User: The target is an RNA polymerase sigma-70 domain-containing protein from Paenibacillus cremeus.

Target sequence: MNFNCKGSEQMISPNLAHPLSSKELNIMLQDVESNKTKLIEHSLRYVVWVASKYEKYEDIEDLIQIGCIGLIIALHNMEGIGFEQYYYHVKEYVRCEIERYIENKERQKTK

Starting binder sequence: MSISKSVLREGLDALEEILSSRDYERDKELIREIRREIDEGDDDDESKERILAGLRAIFRVIIA

Folding the sequences together gives this model.
């Protein structure tokens, strides 16, 4: 993970769990319901990274929180998702929530 | 809002589990308020927005 959040360092715990390896993902994805809490914990750094790509549009703290909602939705929709697709799957849901949030904010501003 | 309250409840359960491995006494009231809104609130967009705002506050605590 080549993530750089120097501007956001004060809002992110240095103790966030590291991303899961492919081996760890393969094991956890055999029973998503039992492992949902760990999947959330170990995906938070990735959500922060995805959200950082939108920081010029909105406050990064809000973007991270919105992206985390996307993570919850992603983990509810895991049918057919193996370890090879996990991060792409999460990224798509996180981006969907963030972009919807930004679009709603832009619509409110133009009124 | 297309997110069902059952998905939000599952999310809250997982987040409470994360917090329970830490000292979360200050966050228990927030969790209780969110759960009350899930269980007793109207099934409308205003209720879901309050639940989502609460979940975002929990994520802020977890990530901070």
């Amino acid at each position: 993970m080549n993530f750089n959040c120097k501007g956001s360092e004060q809002m992110i715990s240095p103790n966030l769990a590291h991303p899961l390896s492919s081996k760890e993902l393969n094991i956890m994805l055999q029973d998503v319901e039992s492992n949902k809490t760990k999947l959330i914990e170990h995906s938070l750094r990735y959500v922060v990274w995805v959200a950082s790509k939108y920081e010029k549009y909105e406050d990064i703290e809000d973007l991270i929180q919105i992206g985390c909602i996307g993570l919850i939705i992603a983990l509810h929709n895991m049918e057919g998702i193996g370890f090879e697709q996990y991060y792409y799957h999460v990224k798509e849901y996180v981006r969907c929530e963030i972009e919807r949030y930004i679009e709603n904010k832009e619509r409110q501003k133009t009124k | 809002m297309s997110i069902s309250k059952s998905v939000l409840r599952e999310g809250l359960d997982a987040l409470e589990e994360i917090l329970s491995s830490r000292d979360y006494e200050r966050d228990k009231e927030l969790i209780r308020e969110i759960r009350r809104e899930i269980d007793e609130g109207d099934d409308d967009d205003e209720s879901k927005e309050r639940i989502l705002a609460g979940l975002r506050a929990i994520f802020r605590v977890i990530i901070a």

All structures and binding effects discussed here come from computation, not from experiment.

What does S6E do to the binder in the first round?

Advisor: It leaves predicted binding about the same. Neither Ser6, in the binder's first helix, nor its glutamate replacement makes steady contact with the target. Elsewhere, binder Glu10 gains a hydrogen bond to target His76, while binder Ile63 loses contact with target Ile12. The starting sequence remains the working design.

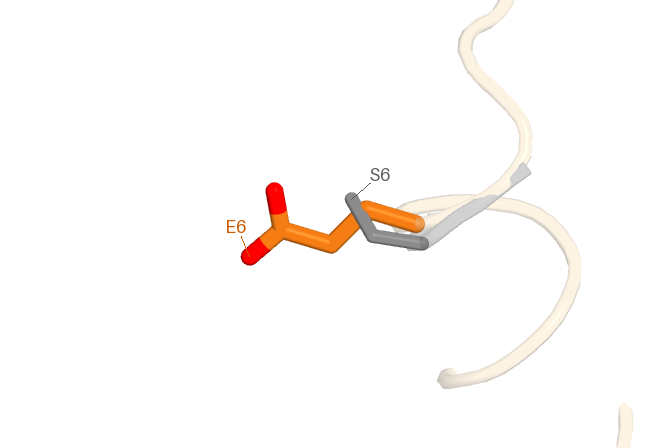
S6E, with no target residue near enough to draw; close-ups show the old side chain in gray, the new in orange and the target in blue. In every panel, a dashed line is a polar contact in that particular model; the text counts only contacts that most of the models share.

User: What about V7I together with I63A?

Advisor: The pair ranks far lower and is dropped. In the working design, Val7 rests against target His76, and Ile63, in the third helix, meets target Ile12 and forms a backbone hydrogen bond with Ser13. The variant cannot be placed reliably on the target. Isoleucine may crowd one site, or alanine may underfill the other.

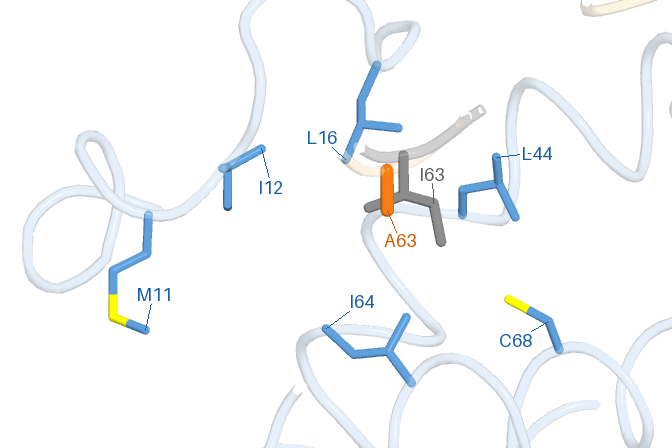
I63A beside target Met11, Ile12, Leu16, Leu44, Ile64 and Cys68.

User: How does A14S fare?

Advisor: Predicted binding is stronger. Ala14, in the first helix, sits against target Thr37. Serine keeps that contact and adds a hydrogen bond to it, so a small hydroxyl group seems to suit this polar neighbor. Binder Glu10 also gains packing and a hydrogen bond with target His76, though Ile63 loses target Ile12. A14S enters the working design.

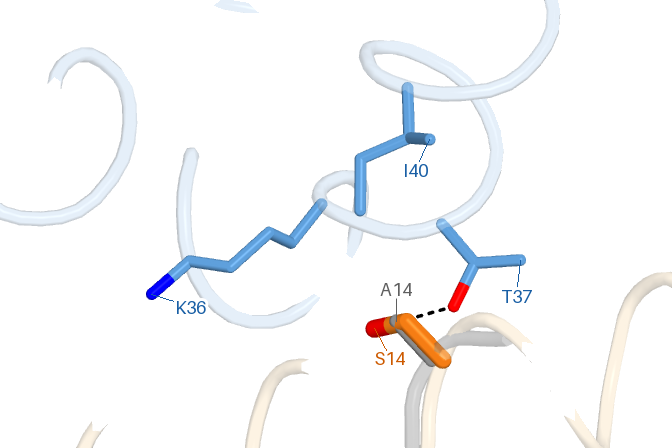
A14S with target Lys36, Thr37 and Ile40.

User: And R60P?

Advisor: It is predicted to impair binding severely, and is rejected. Arg60, in the third helix, lies against target Glu61 and Gln65 and forms a salt bridge with Glu61. Proline removes the charge and cannot donate the backbone hydrogen bond a helix needs. Either could explain why no dependable complex emerges.

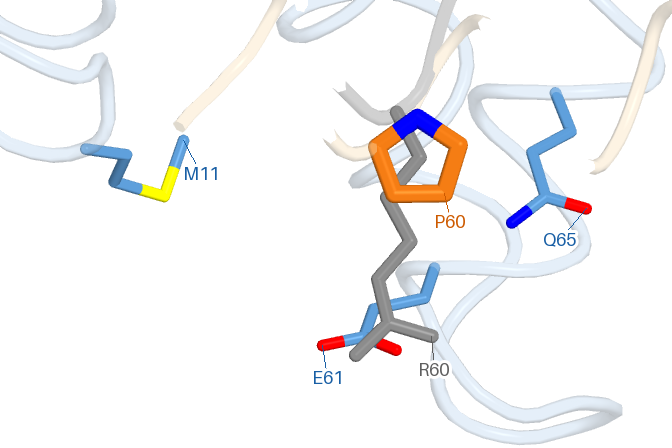
R60P near target Met11, Glu61 and Gln65.

User: What happens with R56H?

Advisor: The ranking hardly moves. Arg56, also in the third helix, stretches across target Gln65, Ile66 and Ile69, and histidine keeps all but Ile66. Binder Ile63 picks up target Ile12 and Leu44, while Arg60 loses Gln65. Arginine's charge appears dispensable at position 56, but the working design keeps it.

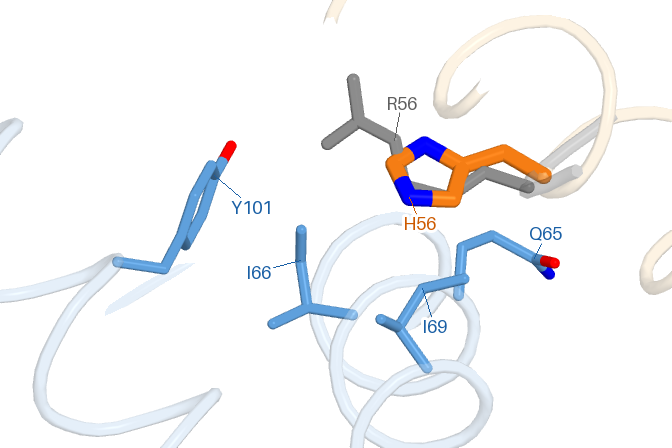
R56H with target Gln65, Ile66, Ile69 and Tyr101.

User: Does M1Q make a difference?

Advisor: Predicted binding is essentially unchanged. Met1, at the binder's loose N-terminus, only brushes target Arg100, and glutamine does the same. Such a slight contact probably contributes little with either side chain, and the mutation is not kept.

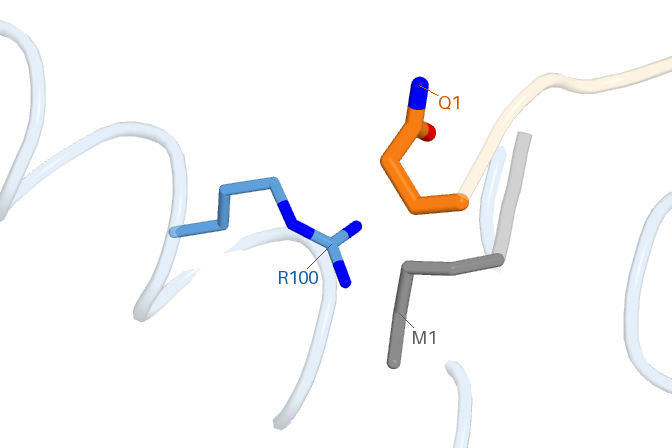
M1Q and target Arg100.

User: What comes of combining E10M and I18V?

Advisor: Together they are predicted to diminish binding sharply, so neither is kept. Both sit in the first helix. Glu10 forms a salt bridge with target Lys36 and a hydrogen bond with His76, despite lying near the like-charged Glu33. Ile18 nestles against target Thr37, Ile40 and Glu41. Methionine gives up the charge and valine shortens the hydrophobic reach, but the variant's placement is too uncertain to say which matters more.

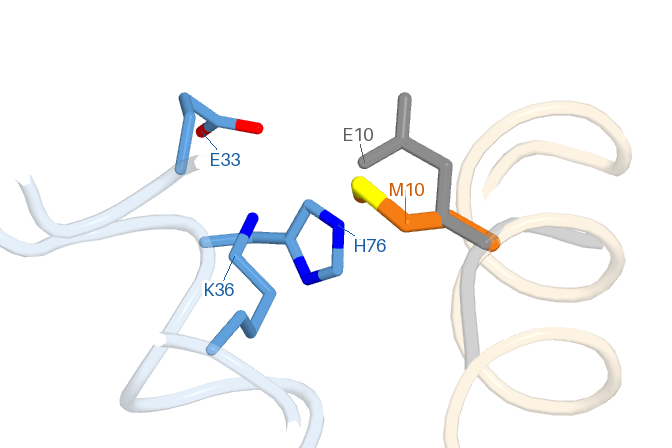
E10M, overlaid on the earlier design's pose, with target Glu33, Lys36 and His76.

User: How about R56Y?

Advisor: It ranks about level with the working design, which stays as it is. Tyrosine covers target Gln65, Ile66 and Ile69 just as arginine does, although binder Arg60 again loses Gln65. Together with the histidine result, this suggests that a ring can supply the packing surface that arginine's long chain provides.

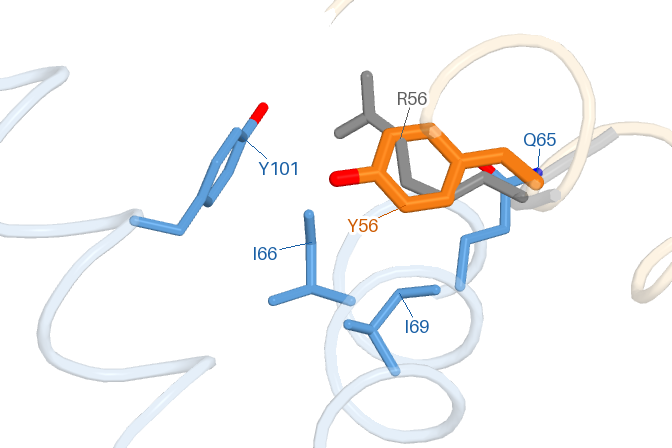
R56Y beside target Gln65, Ile66, Ile69 and Tyr101.

User: What is the outcome for V7H with I18T?

Advisor: Predicted binding is much weaker, and the pair is discarded. Val7's contact with target His76 and Ile18's with Thr37, Ile40 and Glu41 give way to a complex with no trustworthy arrangement. Histidine is bulkier and more polar than valine, and threonine is smaller and more polar than isoleucine. Either could spoil the first helix's fit.

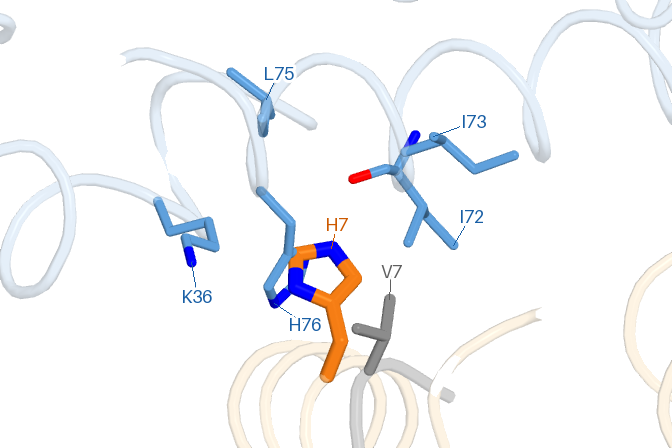
V7H, superimposed on the earlier design's pose, with target Lys36, Ile72, Ile73, Leu75 and His76.

User: What does I63N do?

Advisor: It ranks far lower, so isoleucine stays. In the working design, Ile63 lies against target Leu16 and makes the backbone hydrogen bond to Ser13. Asparagine only grazes target Met11, Ser13, Leu16, Leu44, Ile64 and Cys68, and binder Ala64 now makes a backbone bond to Ser13 instead. This pocket is mostly hydrophobic, so a polar amide probably fills it poorly and gains little for the water it sheds.

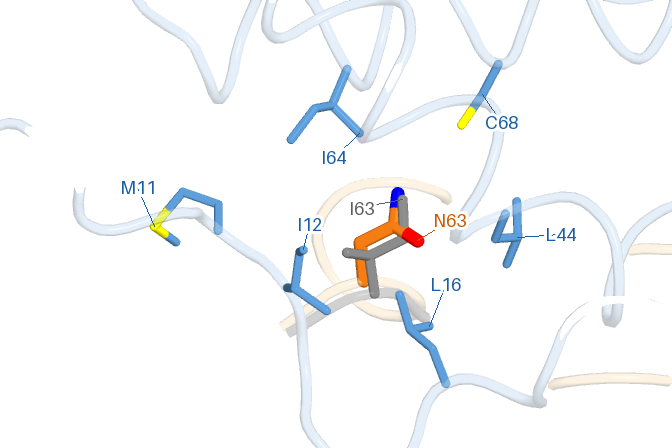
I63N among target Met11, Ile12, Leu16, Leu44, Ile64 and Cys68.

User: And M1D plus A64S?

Advisor: There is no appreciable change in predicted binding. At one end of the binder, Asp1 lacks even methionine's faint contact with target Arg100. At the other, Ala64 skims target Ser13, and serine skims both Ser13 and Met11. Binder Ile63 regains target Ile12. Both termini seem peripheral, and neither mutation is carried forward.

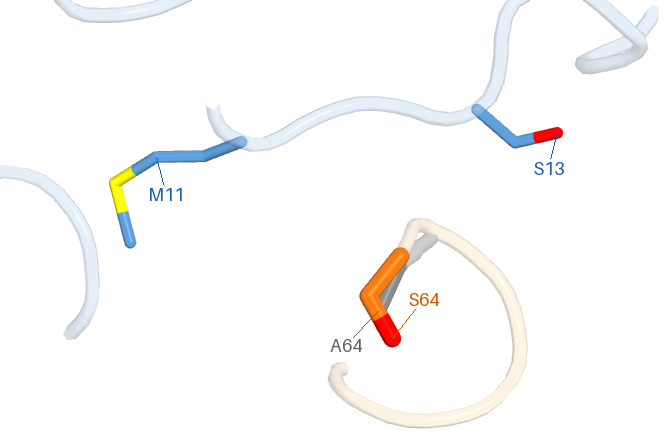
A64S next to target Met11 and Ser13.

User: How do L15N and I63L fare together?

Advisor: They are predicted to impair binding greatly and are set aside. Leu15, in the first helix, lightly touches target Ile40, while asparagine makes no lasting contact. Leu63 sits against target Leu16, Leu44 and Ile64, but lacks isoleucine's backbone hydrogen bond to Ser13. That lost bond may matter, or a polar residue at 15 may unsettle the binder's own fold. This round cannot separate the two.

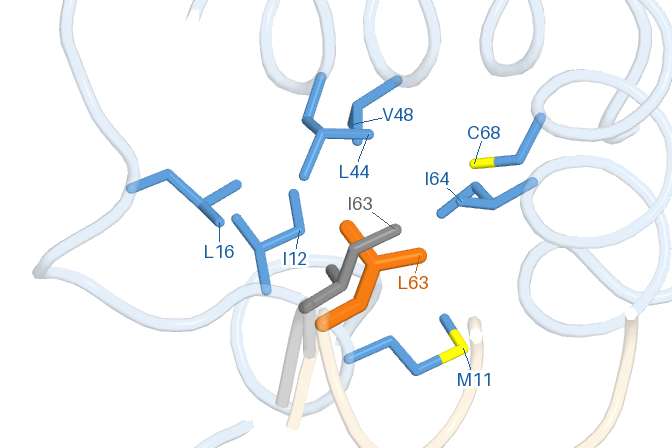
I63L with target Met11, Ile12, Leu16, Leu44, Val48, Ile64 and Cys68.

User: What about E10D?

Advisor: Predicted binding holds steady. Aspartate keeps the salt bridge to target Lys36 and the hydrogen bond and packing with His76, and it still lies near Glu33. The shorter acid apparently does the same job, and the working design retains Glu10.

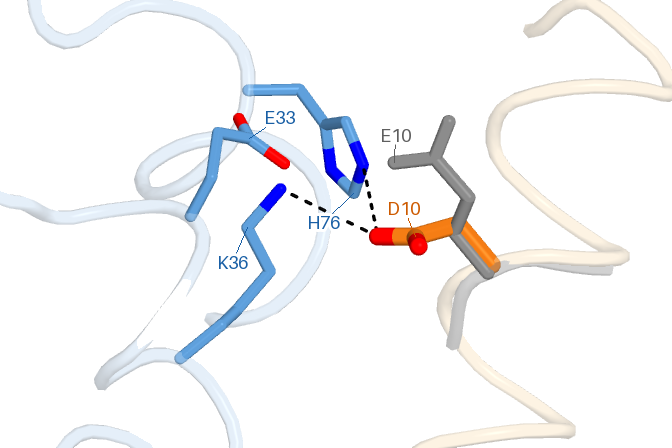
E10D with target Glu33, Lys36 and His76.

User: What follows from I18V with L52Q?

Advisor: This variant ranks much lower and is not adopted. Ile18 normally meets target Thr37, Ile40 and Glu41, and Leu52, in the third helix, leans on target Ile69. With both changed, the binder finds no convincing position. Lost hydrophobic packing is a plausible cause. Every variant so far that shrinks Ile18 has fared badly, but each carries a second mutation.

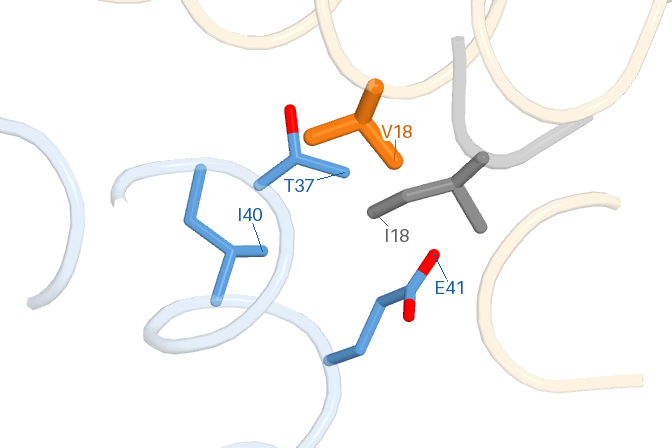
I18V beside target Thr37, Ile40 and Glu41.

User: And R56D with R60L?

Advisor: Predicted binding is far weaker, so both arginines stay. They span target Glu61, Gln65, Ile66 and Ile69, and without them the binding mode is unresolved. Leucine cannot form Arg60's salt bridge to Glu61, and aspartate is short and charged where histidine and tyrosine offer broad surfaces. Either substitution, or both, could be responsible.

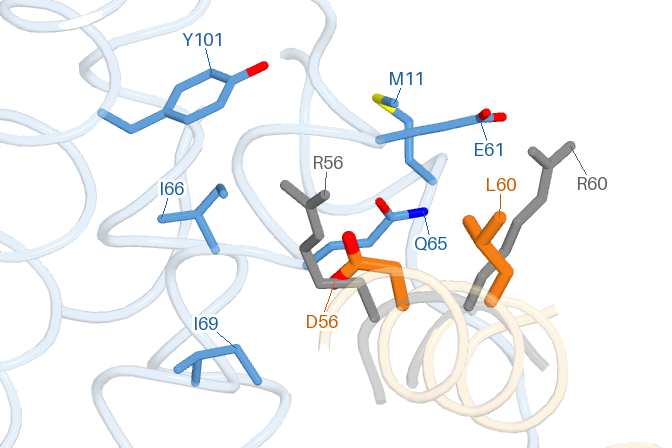
R56D and R60L with target Met11, Glu61, Gln65, Ile66, Ile69 and Tyr101.

User: How does L55M do?

Advisor: It is predicted to diminish binding. Leu55, in the third helix, sits snugly against target Ile69, whereas methionine only just reaches it. Both are hydrophobic, so the branched shape of leucine probably fits better than a flexible, unbranched chain. Leucine is retained.

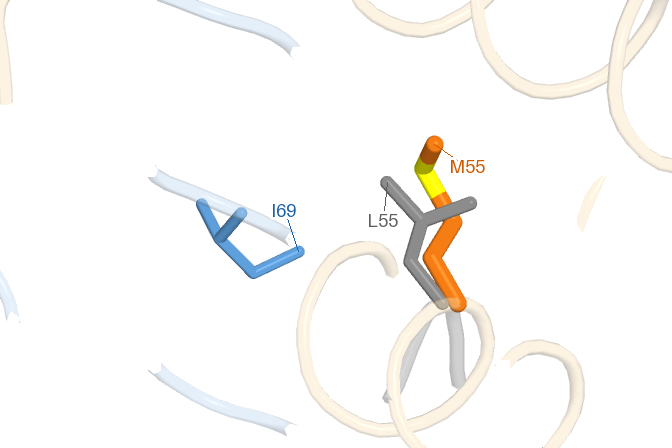
L55M and target Ile69.

User: What does F59Y do?

Advisor: It ranks far below the working design and is rejected. Phe59, in the third helix, settles among target Leu44, Cys68 and Ile72, while the tyrosine variant has no reliable docked position. The only addition is a hydroxyl, which suggests that this hydrophobic site lacks either room or a hydrogen-bonding partner for it.

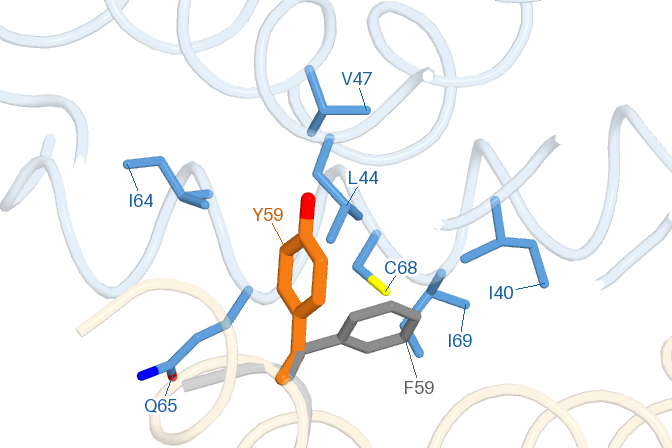
F59Y amid target Ile40, Leu44, Val47, Ile64, Gln65, Cys68 and Ile69.

User: What about M1S with G11A?

Advisor: The pair is predicted to boost binding, and both mutations join the working design. Ser1 drops the faint contact with target Arg100. Gly11, in the first helix, scarcely reaches target Ile72, but alanine's methyl group rests against it. Binder Ile63 also gains target Ile12 and Leu44. Alanine may fill a small gap and steady the helix. That seems the likelier explanation, since other variants at position 1 make little difference, but G11A is not tested alone.

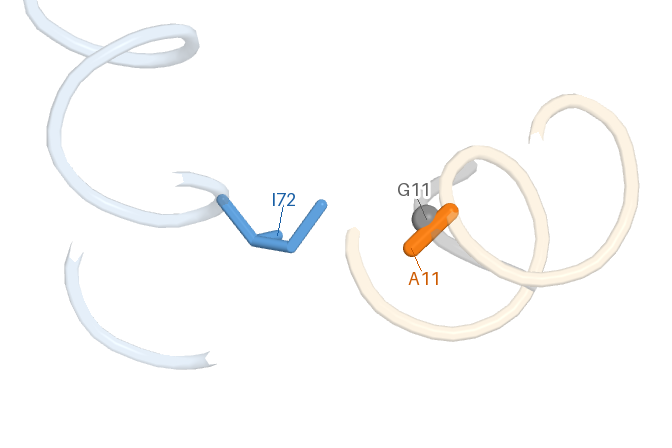
G11A and target Ile72.

User: How does E10M with I63Y turn out?

Advisor: Predicted binding is much weaker, and neither is kept. Glu10 engages target Lys36 and His76, while Ile63 now contacts target Ile12, Leu16 and Leu44 and holds its backbone bond to Ser13. The variant's placement is uncertain. Methionine cannot make the salt bridge, and tyrosine may be too large or polar for the pocket, but their effects cannot be told apart.

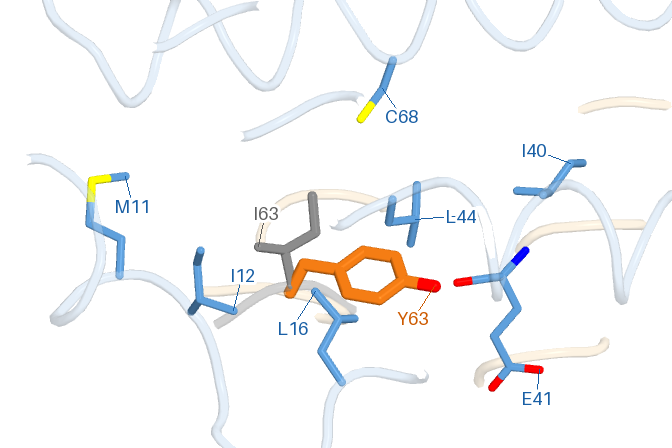
I63Y, laid over the earlier design's pose, with target Met11, Ile12, Leu16, Ile40, Glu41, Leu44 and Cys68.

User: Which design is best overall?

Advisor: The one carrying M1S, G11A and A14S. It ranks far higher than the starting binder, and its interface is predicted with confidence.

Final sequence: SSISKSVLREALDSLEEILSSRDYERDKELIREIRREIDEGDDDDESKERILAGLRAIFRVIIA

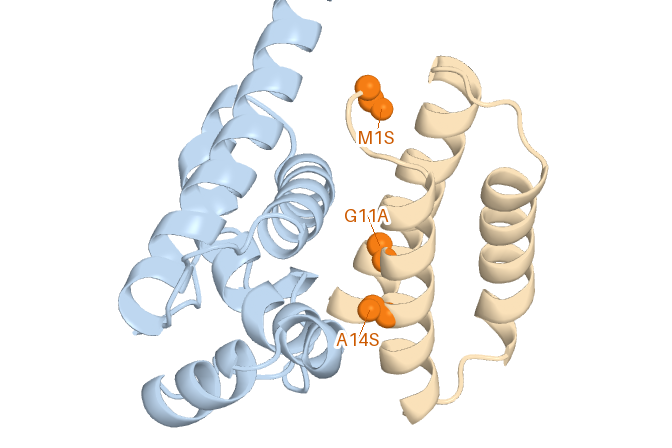
The final complex, with the target in pale blue, the binder in pale orange and side chains that differ from the start as orange spheres.

User: What does this target want from a binder?

Advisor: The predictions favor closely fitted hydrophobic side chains on the binder's third helix: Phe59 among target Leu44, Cys68 and Ile72, Leu55 near Ile69, and Ile63 against Ile12, Leu16 and Leu44, with its backbone bonded to Ser13. Arg60 supplies a salt bridge to target Glu61, while position 56 accepts arginine, histidine or tyrosine.

On the first helix, they favor serine at 14 to hydrogen-bond with target Thr37, which binder Glu17 also engages, and probably alanine at 11 against Ile72. Either acid serves at 10, facing target Lys36 and His76. Binder Val7, Leu15, Ile18 and Leu52 look worth keeping, though the evidence comes only from paired mutations. Position 6 and the termini appear tolerant.

The predictions argue against polar groups at 59 or 63, methionine at 55 and proline at 60. Less certainly, they also disfavor removing the charge at 10 or shrinking the side chain at 18.